# A nanobody against a LysR-type helix-turn-helix protein

## The starting design

The starting design was a nanobody (VHH) set against the helices of an HTH LysR-type domain-containing protein from an unclassified *Cupriavidus*.

Target sequence: MKLISLHALVLFVEHGDIISAAKAANLQPSRIRYQLRLLEDNLCAPLIKKYRGKCLPTPLGREIYGKAVRTLAMWGAILEDSRRGNSTPTGQSADLLPGEVFGDSAE

Starting nanobody: QVQLQESGGGLVQPGGSLRLSCAASGSISWLIGVGWYRQPPGKQREWVATIYIGGRIKYADSVKGRFAISRDNAKNTVYLQMNDLKPEDTAVYYCNAQSYDSRSWGQGTQVTVSS

Predicted complex (target, then binder):
């Protein structure tokens, strides 16, 4: 299971359908469908259902959506925190030594 | 890959306010976080604020209560409202966008707080 699969679920729930989710992500709808299927396979449970031609989240899909949002936000925080501390990039990075406020180096 | 352009910097007196904007060239709804960093003159770049997917917001202690981050997904723009500005807030301010596997930086905008 990969973070992109969780993000695909978040986009699906927030946009209401796979086509709109794909448009928001600038991806093909088949990419979103594939990521949702991978997530369902890993969980051994359906996260989406069809009703009158519309795709809707299942009760489990809504529960996982809430957890996916929190997981992705915490991953972002981990990435920010990992730029602090003693792992100063030695190339052209401006990441800083311990005691310095965390920053990301982009050049 | 998202390209970022900051704007809204300038010269302001202590106690004043500025609003910085970070305009993205693509959709920001695929981003897990958008934030602001700053580099004071002669000092190391430091984190200021981040707004994450789902709307969770974090601030550095030095700016809590004075700065407010927000976003407008329809305009693909993130804002940093800076109030009660102090000389210590003088820095180049950078916008940073994070996805699950990459990040992008803007070129920076200068903010100078002096009497």
């Amino acid at each position: 299971m990969k973070l992109i699969s969780l993000h695909a679920l978040v986009l699906f729930v927030e946009h209401g359908d796979i086509i709109s989710a794909a448009k928001a992500a600038n991806l093909q709808p088949s990419r979103i469908r594939y990521q949702l299927r991978l997530l369902e396979d890993n969980l051994c449970a359906p996260l989406i259902k069809k009703y009158r031609g519309k795709c809707l989240p299942t009760p489990l899909g809504r529960e996982i959506y809430g957890k996916a949002v929190r997981t992705l936000a915490m991953w972002g925080a981990i990435l920010e925190d990992s730029r602090r501390g003693n792992s100063t990039p030695t190339g052209q990075s401006a990441d800083l030594l311990p005691g310095e406020v965390f920053g990301d180096s982009a050049e | 890959q998202v390209q970022l352009q900051e704007s809204g910097g300038g010269l302001v007196q202590p106690g004043g306010s500025l609003r910085l904007s970070c305009a993205a060239s693509g959709s920001i709804s695929w981003l897990i976080g958008v934030g602001w960093y700053r580099q004071p003159p002669g000092k190391q770049r430091e984190w200021v604020a981040t707004i994450y997917i789902g709307g969770r917001i974090k601030y550095a202690d030095s700016v809590k209560g004075r700065f407010a981050i927000s976003r407008d997904n329809a305009k693909n723009t993130v804002y940093l409202q800076m109030n009660d500005l102090k000389p210590e807030d003088t820095a180049v301010y950078y916008c940073n966008a994070q996805s699950y596997d990459s990040r992008s930086w803007g070129q920076g905008t200068q903010v100078t707080v002096s009497s």

All structures and binding effects described here, however credible, were computed and not measured. Residues are numbered sequentially along each chain, without an antibody numbering scheme.

In the binder's CDR1, W30 lay against target I4, H7, L11, A25 and L27, while I32 rested on target L72, W75 and G76. CDR2 covered the target helix around A73, and binder Y37, W47, T50 and Y52 all hydrogen-bonded to target E80. CDR3 reached target L3, I4, W75, L79 and R83. Each round made substitutions in the parent sequence, meaning the best binder up to that point.

## CDR2 and the aromatic contacts

The first round tested I53V, shortening a side chain that lay against target H7, L72 and A73. As far as predicted binding went, the substitution was detrimental. No reliable pose emerged, so the cause could only be inferred: valine may have fitted this largely nonpolar site less snugly.

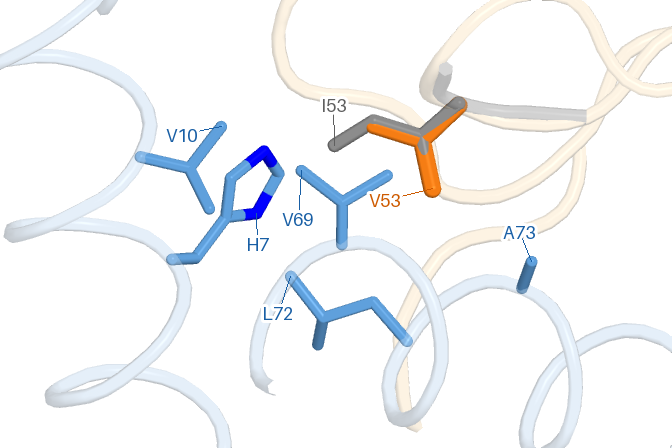
I53V overlaid on the parent pose near target H7, L72 and A73, with the old side chain gray, the new one orange and target residues blue. Each close-up shows one of several predicted models, with close polar atoms joined by dashes; the description keeps to bonds found in a majority of the models.

Y52N replaced a tyrosine that covered target A73, G76 and A77 and hydrogen-bonded to target E80. Its modelled effect was unfavorable, and the complex could not be placed with confidence. Small residues leave a flat patch on a helix that suits an aromatic ring, and asparagine probably could neither cover it nor reach the glutamate.

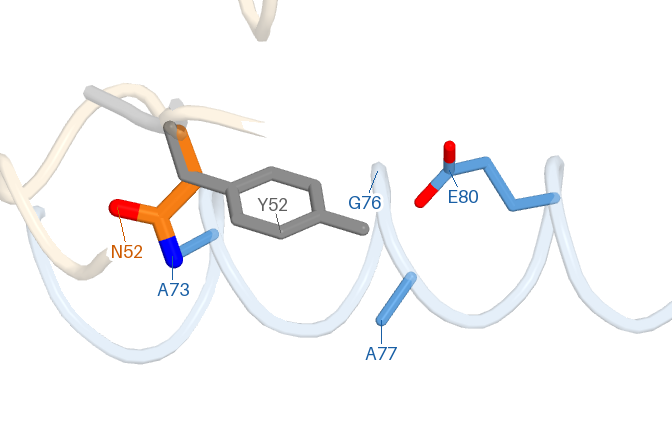
Y52N overlaid on the parent pose beside target A73, G76, A77 and E80.

Y52K put a long, positive side chain in place of the same ring. This variant probably bound worse, according to the prediction, and its pose was also uncertain. Lysine could in principle pair with target E80, but that apparently did not make up for the ring.

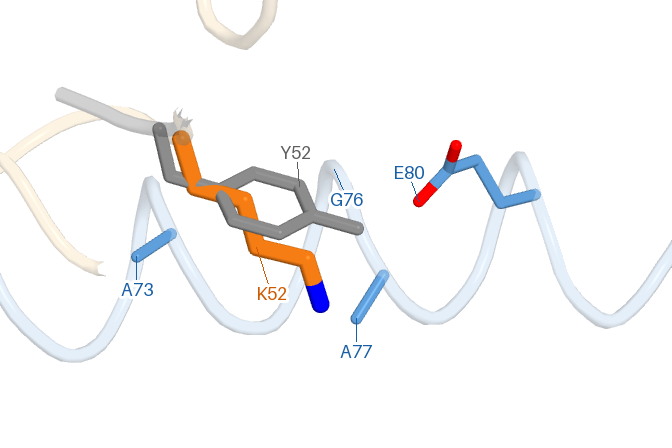
Y52K overlaid on the parent pose beside target A73, G76, A77 and E80.

The next round combined W30T, at the tryptophan spanning target I4 to L27, with R103K, at an arginine lying against the like-charged target R83. With both, the binder was expected to bind less avidly. No dependable pose was found. Losing the broad indole surface seemed the likelier cause, although the substitutions were not tested separately.

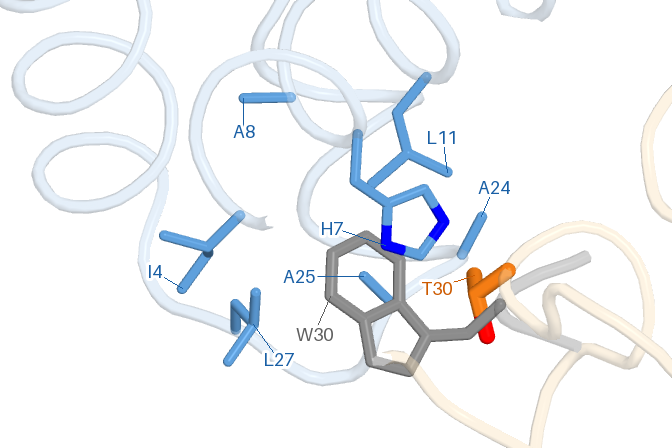
W30T among target I4, H7, L11, A25 and L27.

Y52S was paired with K58L, removing both the ring over target A73 to A77 and a lysine that only grazed target A77. The prediction was reduced binding, with no settled pose. This agreed with the earlier replacements of Y52, but left the contribution of K58L unknown.

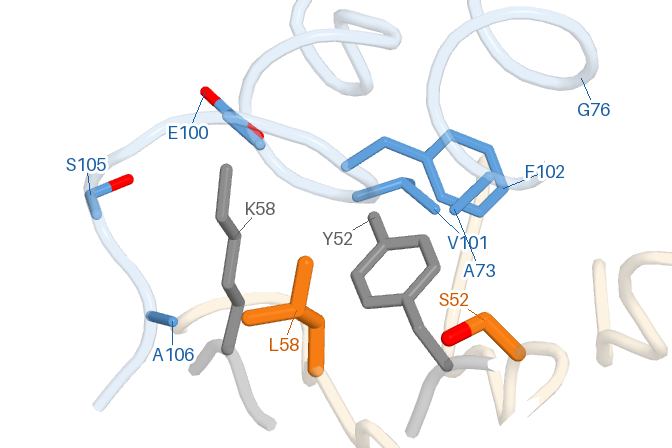
Y52S and K58L, with target residues including A73, G76 and F102.

Q98Y and Y100M were made together in CDR3. Binder Q98 had rested on target L79, and Y100 on target L3 and I4, with a backbone hydrogen bond to target W75. For predicted binding, the pair was neutral. In a shifted pose, Y98 hydrogen-bonded to target E80 and M100 met target I4 and H7. Binder W30 gained a backbone hydrogen bond to target H7 but left I4 and L27, and binder S27 lost its bond to target A24. Gains and losses plausibly cancelled, and the parent sequence was retained.

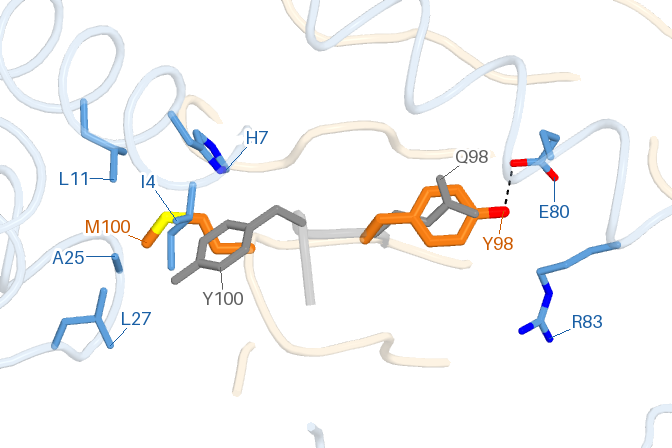
Q98Y and Y100M near target I4, H7 and E80, with the parent overlaid on the new pose.

## Around target H7, V69 and E80

L31K introduced a charge where leucine only brushed target H7. The computed effect was unfavorable, and no trustworthy pose was obtained. So slight a contact did not explain the result, though leucine may have helped to shape CDR1.

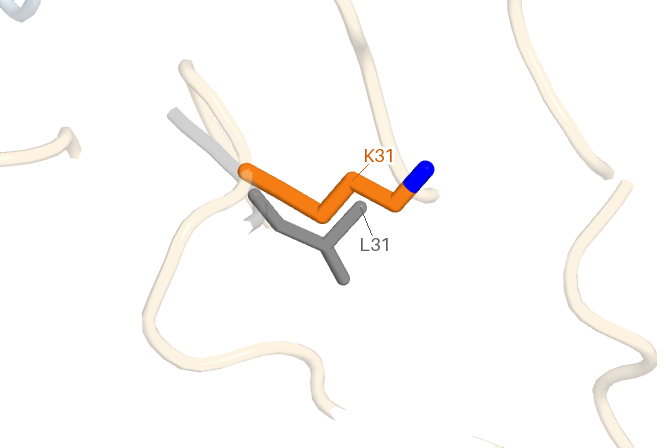
L31K overlaid on the parent pose, with no target residue near enough to be drawn.

G54N added a side chain to a glycine in marginal contact with target V69. The variant was predicted to bind worse, and its position remained unresolved. The CDR2 turn may have needed glycine's flexibility or small size.

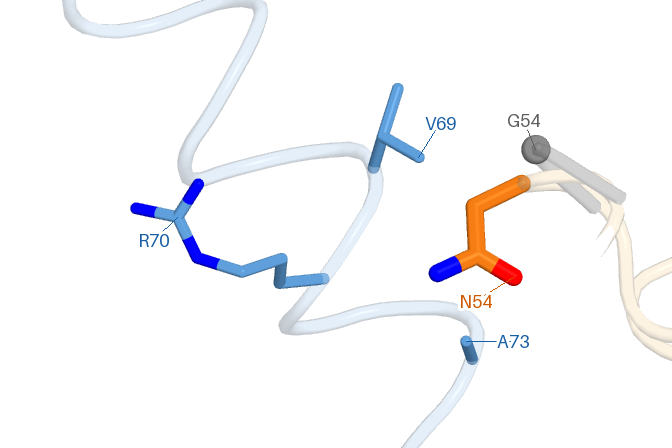
G54N overlaid on the parent pose near target V69, R70 and A73.

T50S removed a methyl group from a residue that both leaned on and hydrogen-bonded to target E80. With serine, the modelled binder appeared to bind less avidly and lacked a convincing pose. Since the hydroxyl remained, the methyl presumably supplied packing or held that hydroxyl in position.

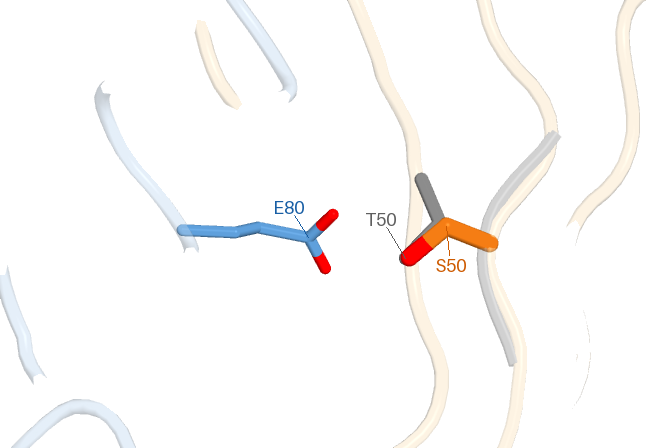
T50S overlaid on the parent pose next to target E80.

K58R kept the positive charge of the lysine that grazed target A77. The prediction was enhanced binding. Arginine settled against target A77 and formed salt bridges with target E80 and D81, while the pose shifted and binder S27 lost its bond to target A24. The broad guanidinium group probably engaged both carboxylates in a way lysine had not. K58R entered the parent sequence, which still left the original residue at every other position.

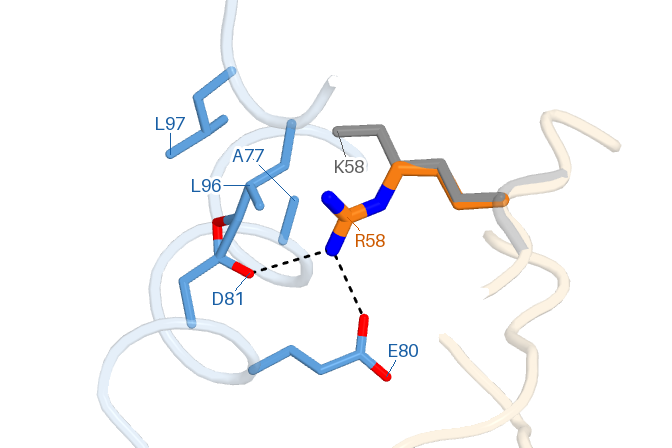
K58R near target A77, E80 and D81, with the parent overlaid on the new pose.

## CDR1 and CDR2 against the helices

V34M altered a residue with no steady target contact. In terms of predicted binding, it was strongly beneficial and was carried forward. Methionine made no steady contact either, but the pose moved. Binder W30 gained target A8 and Q35 while leaving A25, binder S29 traded a backbone bond to target H7 for contact with L27, and binder I53 left target A73. The effect was presumably indirect, perhaps through internal packing that repositioned the loops.

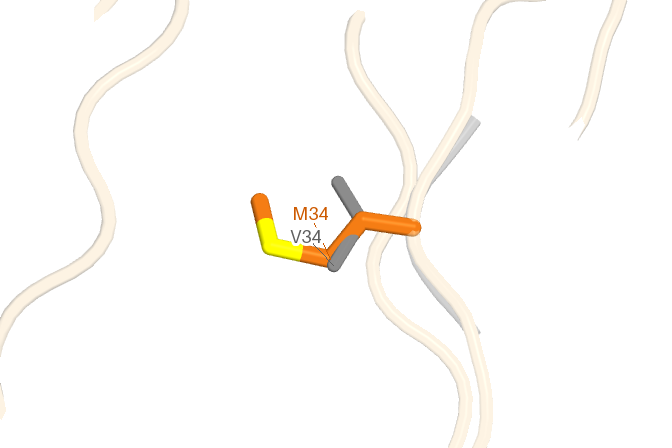
V34M, with the parent overlaid on the new pose and no target residue near enough to be drawn.

Y52P returned to the tyrosine that covered target A73, G76 and A77 and bonded to E80. The modelled effect was strongly unfavorable, with no credible pose. Like the earlier replacements, proline lacked the aromatic ring, and it may also have distorted the CDR2 backbone.

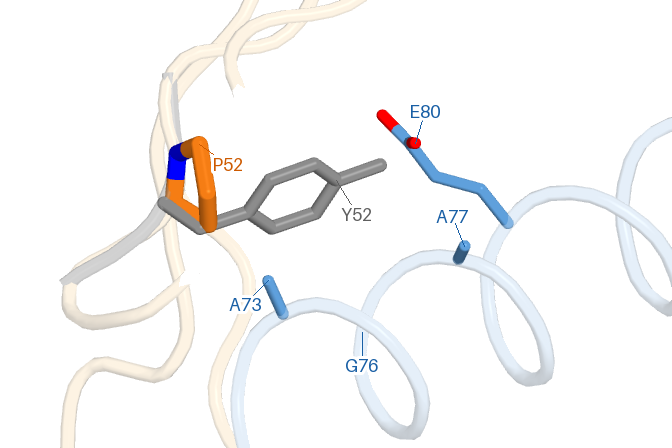
Y52P overlaid on the parent pose beside target A73, G76, A77 and E80.

I53M changed an isoleucine that now touched target H7, V10, L11 and L72. By prediction, this variant bound far worse. Methionine kept the first three contacts but lost L72. In the altered pose, binder W30 left target Q35, though binder S29 gained a hydrogen bond to the backbone of target A25. Together with I53V, this suggested that the site required isoleucine's particular shape as well as its hydrophobicity.

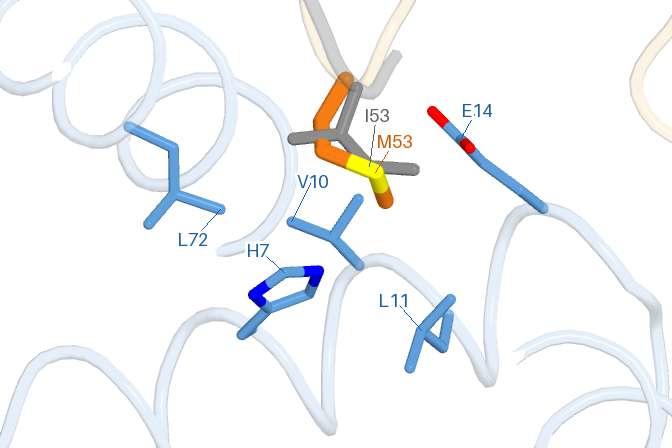
I53M near target H7, V10, L11 and L72, with the parent overlaid on the new pose.

## The loop edges and the target's arginines

L31I was combined with R103E. Binder L31 by now made a backbone hydrogen bond to target H7, and R103 still lay against target R83. With this pair, the binder was expected to bind more avidly, and both substitutions were kept. The pose shifted, I31 only skimmed target H7, and binder Q98 lost a bond to the backbone of target G76. E103 stayed against target R83 without forming a salt bridge. Relief of charge repulsion was a plausible reason, but neither substitution could be credited alone.

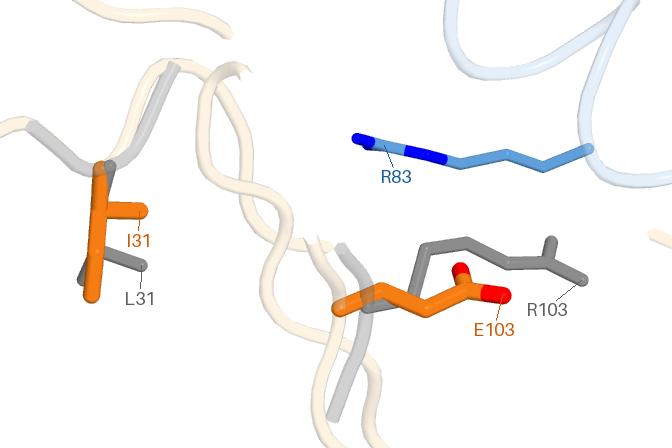
L31I and R103E, with target R83 drawn and the parent overlaid on the new pose.

S27G and S102T changed one serine that scarcely reached target N26 and another whose backbone bonded to target R83. The prediction was essentially unchanged binding, so the parent sequence stood. Both contacts persisted, and binder W47 gained contact with target Q92. Neither interaction seemed to depend on the serine side chain.

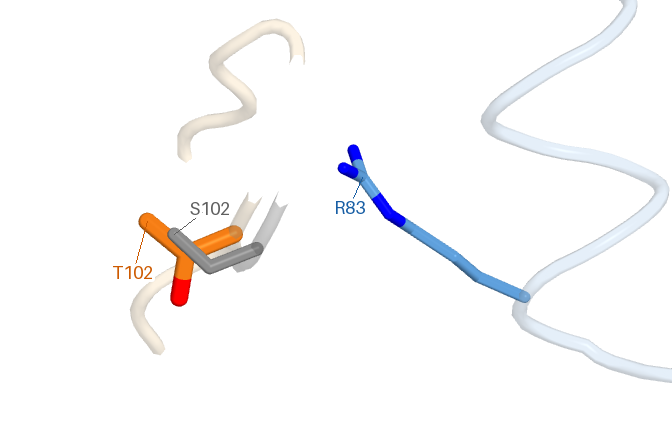
S102T beside target R83.

R56F replaced an arginine that rested on target A73 and the like-charged R70. For predicted binding, it was strongly detrimental. Phenylalanine kept both contacts and added target V69. Elsewhere, binder S29, Y37 and E103 gained interactions with target A25, E80 and R84, respectively, but binder I32 lost target L72 and W75, and binder W30 lost Q35. These hydrophobic and packing losses may have outweighed the removal of a repulsive charge.

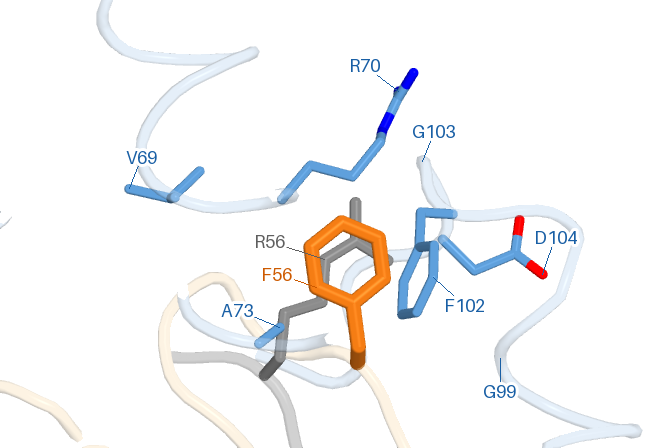
R56F near target V69, R70 and A73.

## The resulting design

The best design carried L31I, V34M, K58R and R103E. It was predicted to bind far better than the starting nanobody, with a confidently modelled interface.

Final nanobody: QVQLQESGGGLVQPGGSLRLSCAASGSISWIIGMGWYRQPPGKQREWVATIYIGGRIRYADSVKGRFAISRDNAKNTVYLQMNDLKPEDTAVYYCNAQSYDSESWGQGTQVTVSS

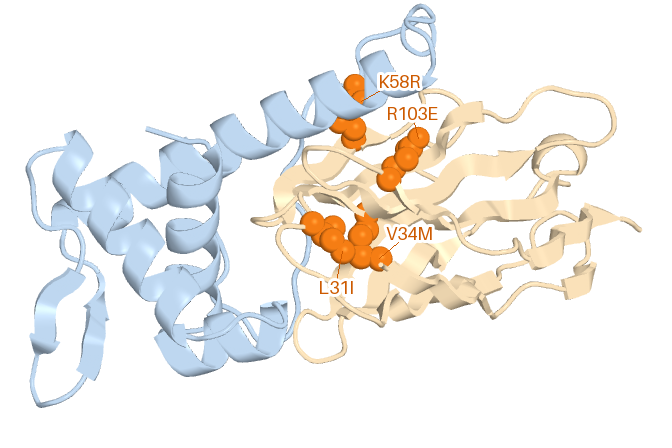
The final complex, with the target pale blue, the binder pale orange and the substituted side chains as orange spheres.

## What the target wants from a binder

The predictions favored close nonpolar packing on the target's helices. In the binder, this meant a large aromatic at 30 against target I4, H7 and L11, I32 against target L72 and W75, and isoleucine at 53 against target H7, V10 and L72. Tyrosine at 52 covered the flat patch at target A73, G76 and A77. Target E80 served as the polar anchor, held by binder T50, Y52 and R58, with the arginine also reaching target D81.

Behind the interface, methionine was strongly favored at binder position 34. Glutamate at 103, beside target R83, was favored in combination with I31. Binder positions 27, 98, 100 and 102 tolerated the paired substitutions tried. The predictions argued against removing the ring at 52, reshaping I53 or T50, placing lysine at 31 or asparagine at 54, and exchanging R56 for phenylalanine, even though that arginine sat near a like charge.